# Mutating a nanobody against a DUF6504 domain-containing protein

The starting design was a 113-residue nanobody (VHH) modelled against the strands and loops of a DUF6504 domain-containing protein from Nocardiopsaceae. Every structure and outcome here comes from prediction, and no affinity was measured.

Target sequence: MAGRDYGVPVQVWDHYGRPTRFAWQGRIHVVQQILDHWVTVREDYSGNGKRPERVFWRVRAGVGAGLGLYELRYDSTTEDWLLARTG

Starting nanobody: QVQLQESGGGLVQPGGSLRLSCAASGTTVSKHDMGWYRQAPGKERELVASIFPEGSTNYAESVEGRFTISRDNVKNTLYLQMNSLKPEDTAMYYCRDIIENSWGQGTQVTVSS

The two are predicted to dock like this:
Amino acid sequence: MAGRDYGVPVQVWDHYGRPTRFAWQGRIHVVQQILDHWVTVREDYSGNGKRPERVFWRVRAGVGAGLGLYELRYDSTTEDWLLARTG
Amino acid sequence: QVQLQESGGGLVQPGGSLRLSCAASGTTVSKHDMGWYRQAPGKERELVASIFPEGSTNYAESVEGRFTISRDNVKNTLYLQMNSLKPEDTAMYYCRDIIENSWGQGTQVTVSS
Repeated sequence: MAGRDYGVPVQVWDHYGRPTRFAWQGRIHVVQQILDHWVTVREDYSGNGKRPERVFWRVRAGVGAGLGLYELRYDSTTEDWLLARTG
Repeated sequence: QVQLQESGGGLVQPGGSLRLSCAASGTTVSKHDMGWYRQAPGKERELVASIFPEGSTNYAESVEGRFTISRDNVKNTLYLQMNSLKPEDTAMYYCRDIIENSWGQGTQVTVSS
């Protein structure tokens, strides 16, 4: 079930910013296909010199019966990844 | 330029074994996420096994316990040991450098009585 605005922190391995696998629920999910990606800028930008961008990745990931659709978010200010959506 | 060449496929009876090899050039198999995929007629290509630079592995449930992915860093070669083969394992098998998104041409495995 997806649809919450809050995701869970996840470890993501990337190649120059493109996610290649992530760890979730004790399993490694290999990214099989990038379906879409986009960038947003936070409206509460404080003007500290850094652009507070979030990069979202819509991916098909996993293996066998665990293959599914996921949305990963990278936040450029905190330099962390969330699993924003499943499904 | 990454080049991957699979070998070791063939015809085998149920319960038999095969070992696939994937010779790599233009990449270092120990430094990239590497995987074996398969595609059966009428089905999508699916990840069967992967091995990561730190040495950990990941398997599709359908092959876990029967297949083993490994590598030889001196030969720069990826392997898939397939034991207890079933007719359902019949497919074209592909080696992939997951980081570079590079594929080999494939090797056919056919399990038939």

Numbering runs sequentially along each chain, not by an antibody scheme. Residues belong to the nanobody unless assigned to the target.

In the starting model, Phe52 of CDR2 lay against the target's Arg21, Ile28 and Val30. Asp33 of CDR1 and Glu54 of CDR2 formed salt bridges with that same arginine, and Asn58 hydrogen-bonded to the backbone of target Ile28. In CDR3, Ile98 met target Val30, while Ile99 rested on target His15 and Thr20.

The framework also took part. Tyr37 touched and hydrogen-bonded to target Gln32, Glu44 paired with target Arg60, and Leu47 covered target Val30, Gln32 and Val63. Each mutant was compared with the parent sequence, meaning the best design up to that point.

## Asp33 to Glu, Phe52 to Ile, Asn58 to Tyr

This mutant of CDR1 and CDR2 was expected to be a much weaker binder, and it could not be placed reliably on the target. Glu kept the charge facing target Arg21 but lengthened its reach, Ile removed the ring at 52, and Tyr replaced a small hydrogen-bonding amide. Any of these could have disturbed the fit.

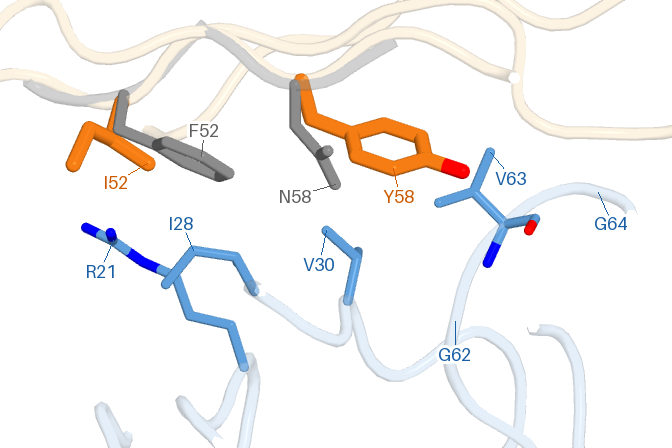
Phe52 to Ile and Asn58 to Tyr, overlaid on the parent pose near target Arg21, Ile28, Val30 and Val63, with old side chains gray, new ones orange and target residues blue. These views use one predicted model apiece and draw its polar contacts as dashes; the text follows the consensus of the predictions, so the two can differ.

## Asp33 to Lys, Phe52 to Trp, Arg96 to Asp

With one mutation in each CDR, the design came out far behind in the prediction. No dependable pose emerged. Lys33 would put a positive charge where Asp had paired with target Arg21, a plausible source of repulsion. However, the larger ring at 52 and the charge reversal at 96, previously just grazing target Val31 and Gln32, could also have contributed.

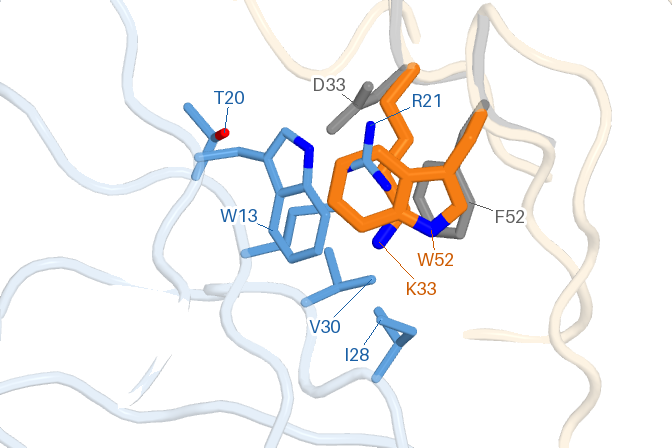
Phe52 to Trp and Asp33 to Lys, overlaid on the parent pose near target Arg21, Ile28 and Val30.

## Phe52 to Gln

This single CDR2 mutation was expected to reduce affinity sharply, and it left the binding pose uncertain. Phenylalanine offers a flat, nonpolar face suited to target Ile28, Val30 and the side of Arg21. A flexible, polar glutamine probably could not cover that patch as well.

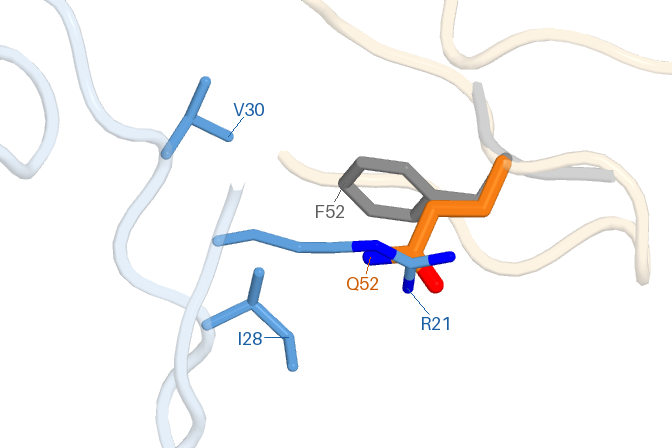
Phe52 to Gln, overlaid on the parent pose beside target Arg21, Ile28 and Val30.

## Asp33 to Glu, Phe52 to Trp, Glu100 to Tyr

Together, these three enlargements were predicted to give a far weaker binder, with no settled pose. Glu100 in CDR3 had made no persistent contact, so suspicion fell more on the two positions beside target Arg21. Keeping an acid at 33 and a ring at 52 was not enough in this combination, perhaps because their size also mattered.

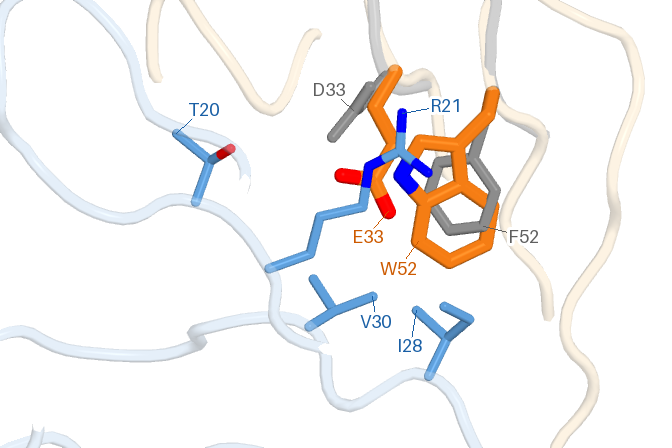
Phe52 to Trp and Asp33 to Glu, overlaid on the parent pose near target Thr20, Arg21, Ile28 and Val30.

## Asp33 to Gly, Glu54 to Asp, Asn58 to Leu

The prediction put this mutant well behind the parent sequence, without a trustworthy placement. Gly removed one acid paired with target Arg21, Asp shortened the other, and Leu had no side-chain group to hydrogen-bond to the backbone of target Ile28. Phe52 was intact, suggesting that it needed support from these polar neighbors.

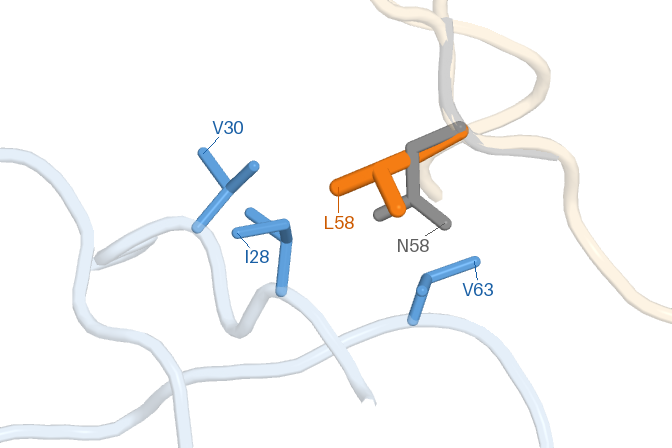
Asn58 to Leu, overlaid on the parent pose near target Ile28, Val30 and Val63.

## Arg96 to Ser

Shortening this CDR3 side chain was expected to enhance affinity. Arg96 had only brushed target Val31 and Gln32, and Ser made no lasting contact. Elsewhere, Asn58 settled against target Ile28 and Ala60 against target Val63, while Tyr37 lost its hydrogen bond to target Gln32. The gain may therefore have come from a small shift of the whole interface. This mutant became the parent sequence.

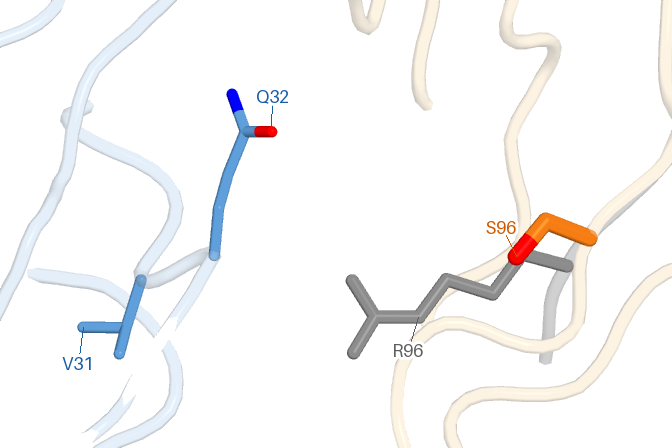
Arg96 to Ser beside target Val31 and Gln32.

## Phe52 to Gln, Pro53 to Val, Ile99 to Glu

On the Ser96 parent, these mutations were expected to reduce affinity greatly. The complex could not be modelled with confidence. Gln52 had already been costly alone, so little could be concluded about the other two. Pro53 had scarcely reached target Arg21, whereas Ile99 had provided nonpolar contact with target His15 and Thr20, plus a backbone hydrogen bond to target Arg18.

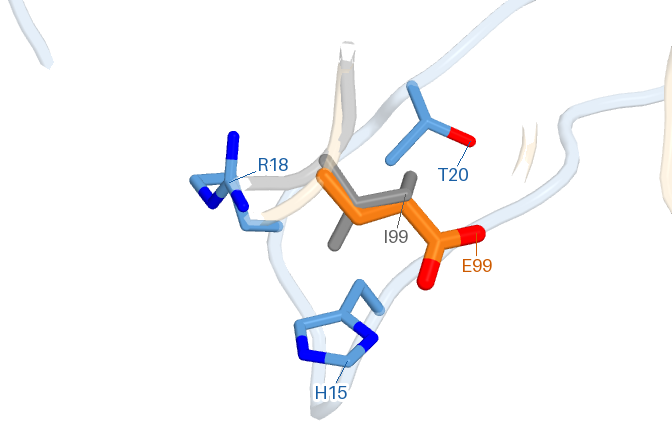
Ile99 to Glu, overlaid on the parent pose near target His15, Arg18 and Thr20.

## Pro53 to Ser, Ile98 to Leu, Ile99 to Asp

A much weaker binder was predicted for this combination, and its pose was unresolved. Leu98 kept a hydrophobic group for target Val30 but moved its branch point. Asp99 brought a short, charged side chain to the surface of target His15 and Thr20. Losing the isoleucine packing seemed a likelier cause than changing peripheral Pro53, though no mutation was isolated.

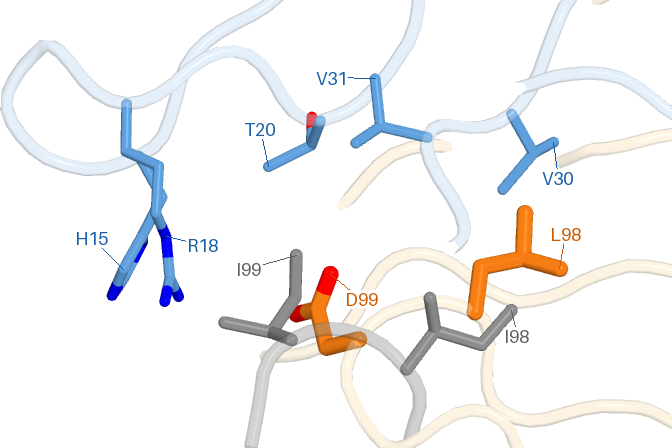
Ile99 to Asp and Ile98 to Leu near target His15, Arg18, Thr20 and Val30.

## Pro53 to Ser, Ser56 to Ile, Ser96 to Arg

With two CDR2 mutations and the original residue back at 96, this mutant came out ahead in the prediction. Arg96 now lay against target Gln32 and hydrogen-bonded to the backbone of target Val31 and Gln32, as its long side chain with several donors is equipped to do. Tyr37 gained packing on target Gln32, and the Arg45 backbone a hydrogen bond to it. In exchange, Leu47 left that glutamine, and the packing gained earlier by Asn58 and Ala60 disappeared.

Ser53 remained at the fringe of target Arg21, and Ile56 lost even the faint contact that Ser had made there. Their contacts did not explain the gain, but since Arg96 had been less engaged in the starting design, they may have helped indirectly. All three mutations entered the parent sequence.

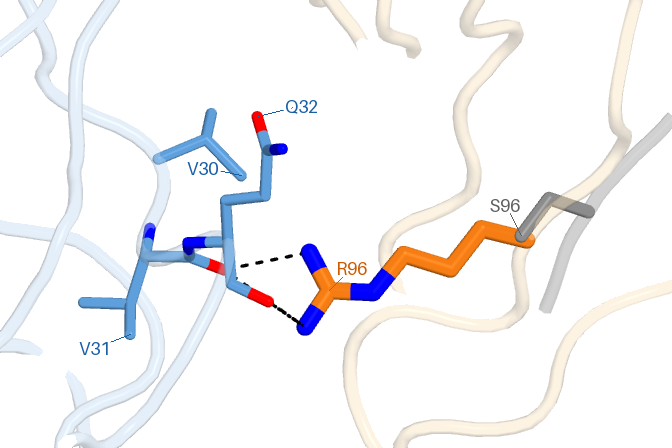
Ser96 to Arg beside target Val30, Val31 and Gln32.

## Glu100 to Leu

Exchanging this CDR3 acid for a hydrophobic residue was expected to reduce affinity. Both side chains only skimmed target His15 and Arg18. Tyr37 regained its hydrogen bond to target Gln32, but Arg45 and Arg96 lost theirs, and Arg96 no longer packed there. The acid may have offered a loose attraction to target Arg18 or helped position the loop.

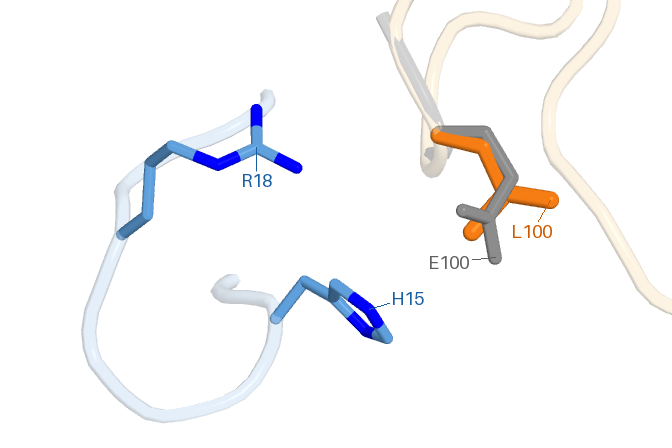
Glu100 to Leu near target His15 and Arg18.

## Phe52 to Asp, Glu54 to Tyr, Arg96 to Tyr

These mutations left the design far behind in the prediction, with no credible pose. Asp52 might in principle pair with target Arg21, but it offered little to nonpolar target Ile28 and Val30. Tyr54 also gave up a salt bridge, and Tyr96 replaced the group bonding to the target backbone.

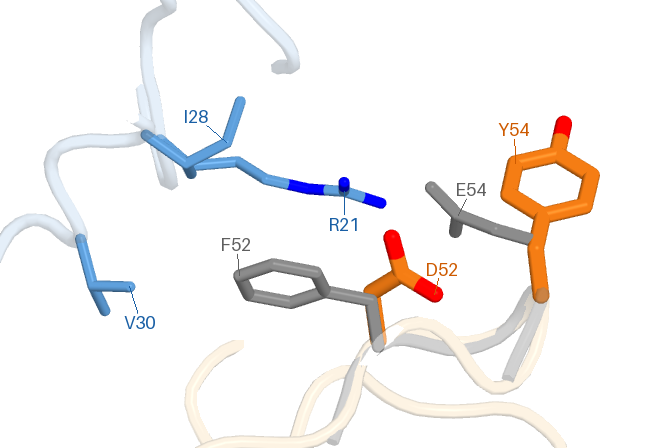
Phe52 to Asp and Glu54 to Tyr, overlaid on the parent pose near target Arg21, Ile28 and Val30.

## Phe52 to Asp, Asn58 to Trp, Glu100 to Gln

Affinity was expected to fall steeply for this mutant, whose position on the target was uncertain. It again placed a charge against the hydrophobic patch, and it put a bulky ring where Asn58 had bonded to target Ile28. Either seemed more disruptive than neutralizing Glu100 at the rim.

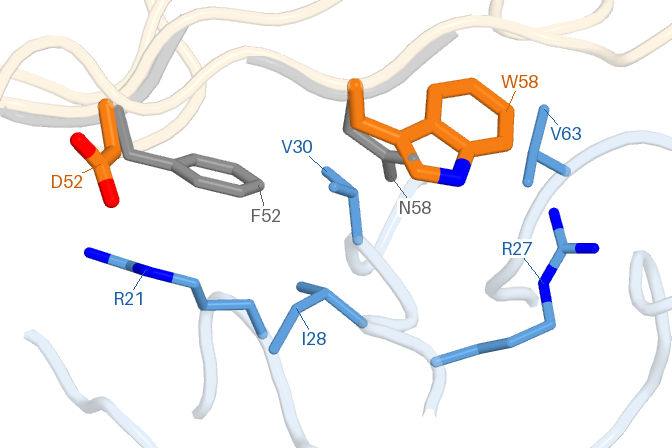
Phe52 to Asp and Asn58 to Trp, overlaid on the parent pose near target Arg21, Arg27, Ile28 and Val30.

## Phe52 to Tyr, Asn58 to Tyr

The double tyrosine mutant was expected to be a far weaker binder. No reliable pose was found. Tyr52 added only a hydroxyl beside target Arg21, Ile28 and Val30, while Tyr58 substantially reshaped the hydrogen-bonding site at target Ile28. The pair could not show whether Tyr52 alone would be tolerated.

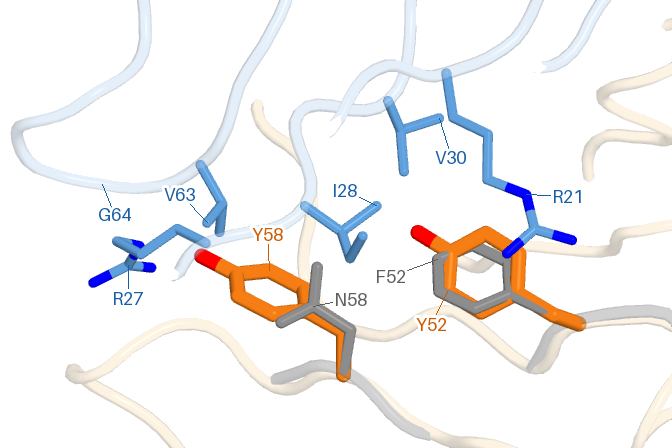
Phe52 to Tyr and Asn58 to Tyr, overlaid on the parent pose near target Arg21, Ile28, Val30 and Val63.

## Asn58 to Tyr, Arg96 to Asn

This pair of CDR2 and CDR3 mutations came out far behind in the prediction and gave no convincing complex. Both replaced side chains that had hydrogen-bonded to the target backbone. Asn96 was probably too short to reach target Val31 and Gln32, and the Tyr58 ring may have fitted poorly beside target Ile28.

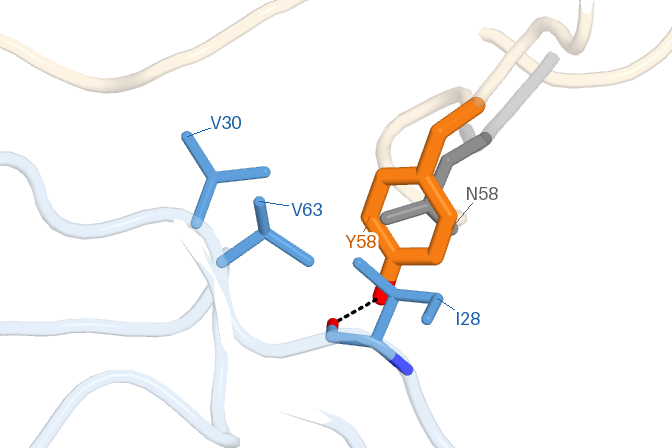
Asn58 to Tyr near target Ile28, Val30 and Val63.

## Arg96 to Tyr

On its own, this mutation was expected to reduce affinity greatly. Tyr96 made only glancing contact with target Val31 and Gln32, without the arginine's hydrogen bonds. The Arg45 backbone also let go of target Gln32, and new packing and a hydrogen bond from Glu46 to target Ala65 did not compensate. Since Ser had worked in an earlier background, the rigid ring may have been a problem beyond the lost bonds.

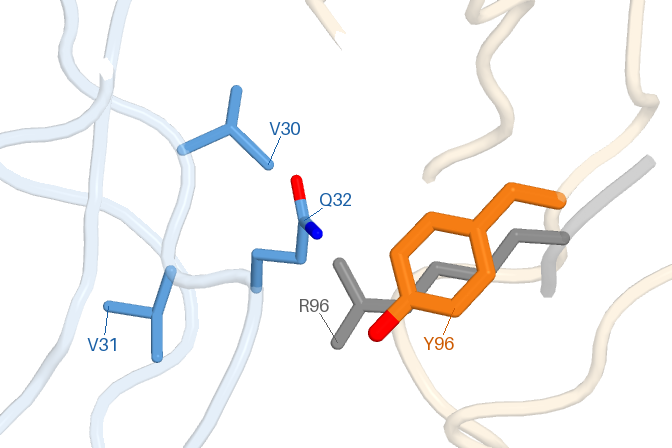
Arg96 to Tyr beside target Val30, Val31 and Gln32.

## Ile99 to Val, Asn101 to Glu

A large loss of affinity was predicted for these two CDR3 mutations. The shorter Val99 kept target His15 and the backbone bond to target Arg18, but no longer reached target Thr20. Glu101 packed against target Arg18 and formed a salt bridge, where Asn had hardly touched it. Meanwhile, Arg96 lost its bond to target Val31 and its packing on target Gln32, and Arg45 lost its bond to that glutamine. The new charge pair apparently did not make up for these losses.

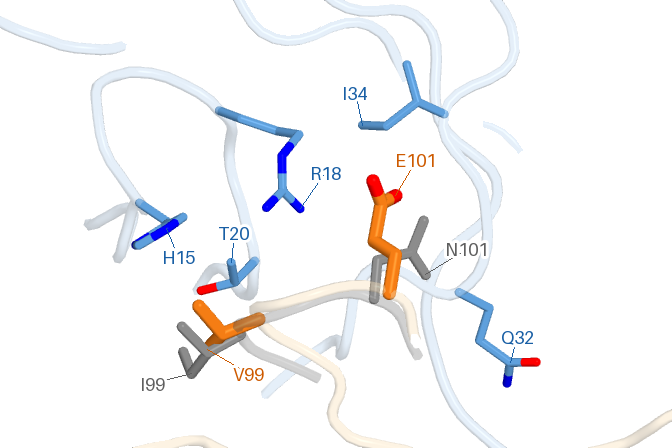
Ile99 to Val and Asn101 to Glu near target His15, Arg18, Thr20 and Gln32.

## Asn58 to Gln, Asn101 to Asp

These mutations in CDR2 and CDR3 were expected to enhance affinity. Gln58, one carbon longer than Asn, kept the hydrogen bond to the backbone of target Ile28 and added packing on target Arg27 and Ile28. The neighboring Tyr59 backbone gained a hydrogen bond to target Arg27. Asp101 only grazed target Arg18, though its charge may have suited that neighborhood. The contacts pointed toward Gln58, but neither mutation was tested alone. Both were kept.

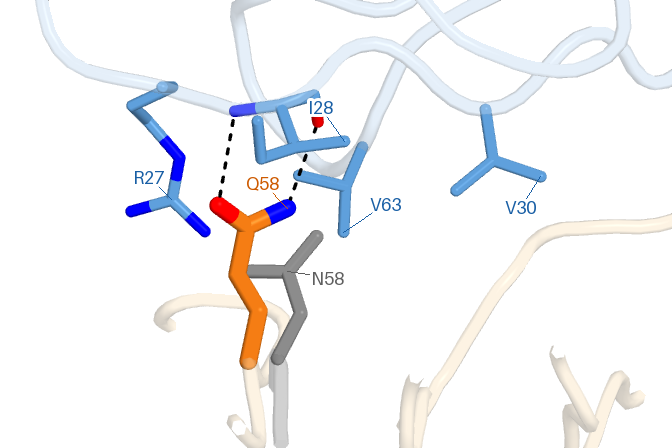
Asn58 to Gln near target Arg27, Ile28, Val30 and Val63.

## The resulting design

The last mutant was the best overall. It had a confidently modelled interface and came out far ahead of the starting design in the prediction. It carried Pro53 to Ser, Ser56 to Ile, Asn58 to Gln and Asn101 to Asp, with position 96 back at Arg.

Final nanobody: QVQLQESGGGLVQPGGSLRLSCAASGTTVSKHDMGWYRQAPGKERELVASIFSEGITQYAESVEGRFTISRDNVKNTLYLQMNSLKPEDTAMYYCRDIIEDSWGQGTQVTVSS

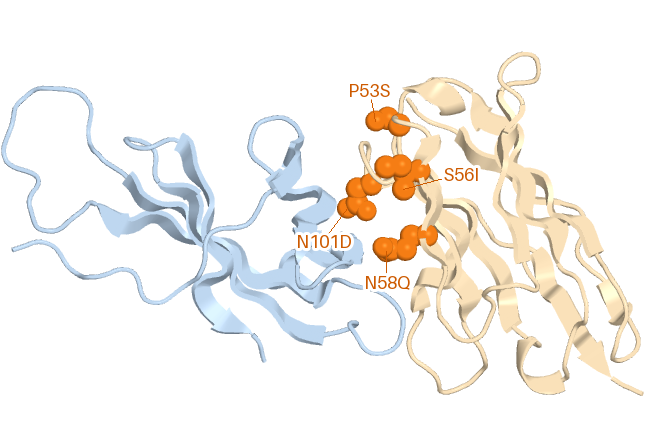
The final complex, with the target pale blue, the nanobody pale orange and side chains differing from the start as orange spheres.

## What this target wants from a binder

The predictions favored a hydrophobic center with polar contacts around it. Phe52 covered target Arg21, Ile28 and Val30, and every mutant that replaced it lost a reliable pose, although only Gln was tested alone. Ile98 on target Val30 and Ile99 on target His15 and Thr20 extended the nonpolar surface. Asp33 and Glu54 supplied acids for target Arg21.

At 58, the models favored an amide able to bond to the backbone of target Ile28, with Gln also reaching target Arg27. At 96, they favored Arg where it could engage target Val31 and Gln32, although Ser was preferred in the starting background. The framework contacts, Tyr37 and Arg45 with target Gln32, Glu44 with target Arg60 and Leu47 with target Val30 and Val63, were present in the final model, but those positions were never mutated.

The clearest mutations to avoid, by prediction, were Gln at 52, Tyr at 96 and Leu at 100. Aromatic residues or Leu at 58, and acidic or shorter residues at 99, also fared badly, though always alongside other mutations. The favored designs added contacts at the edges while keeping the central packing intact.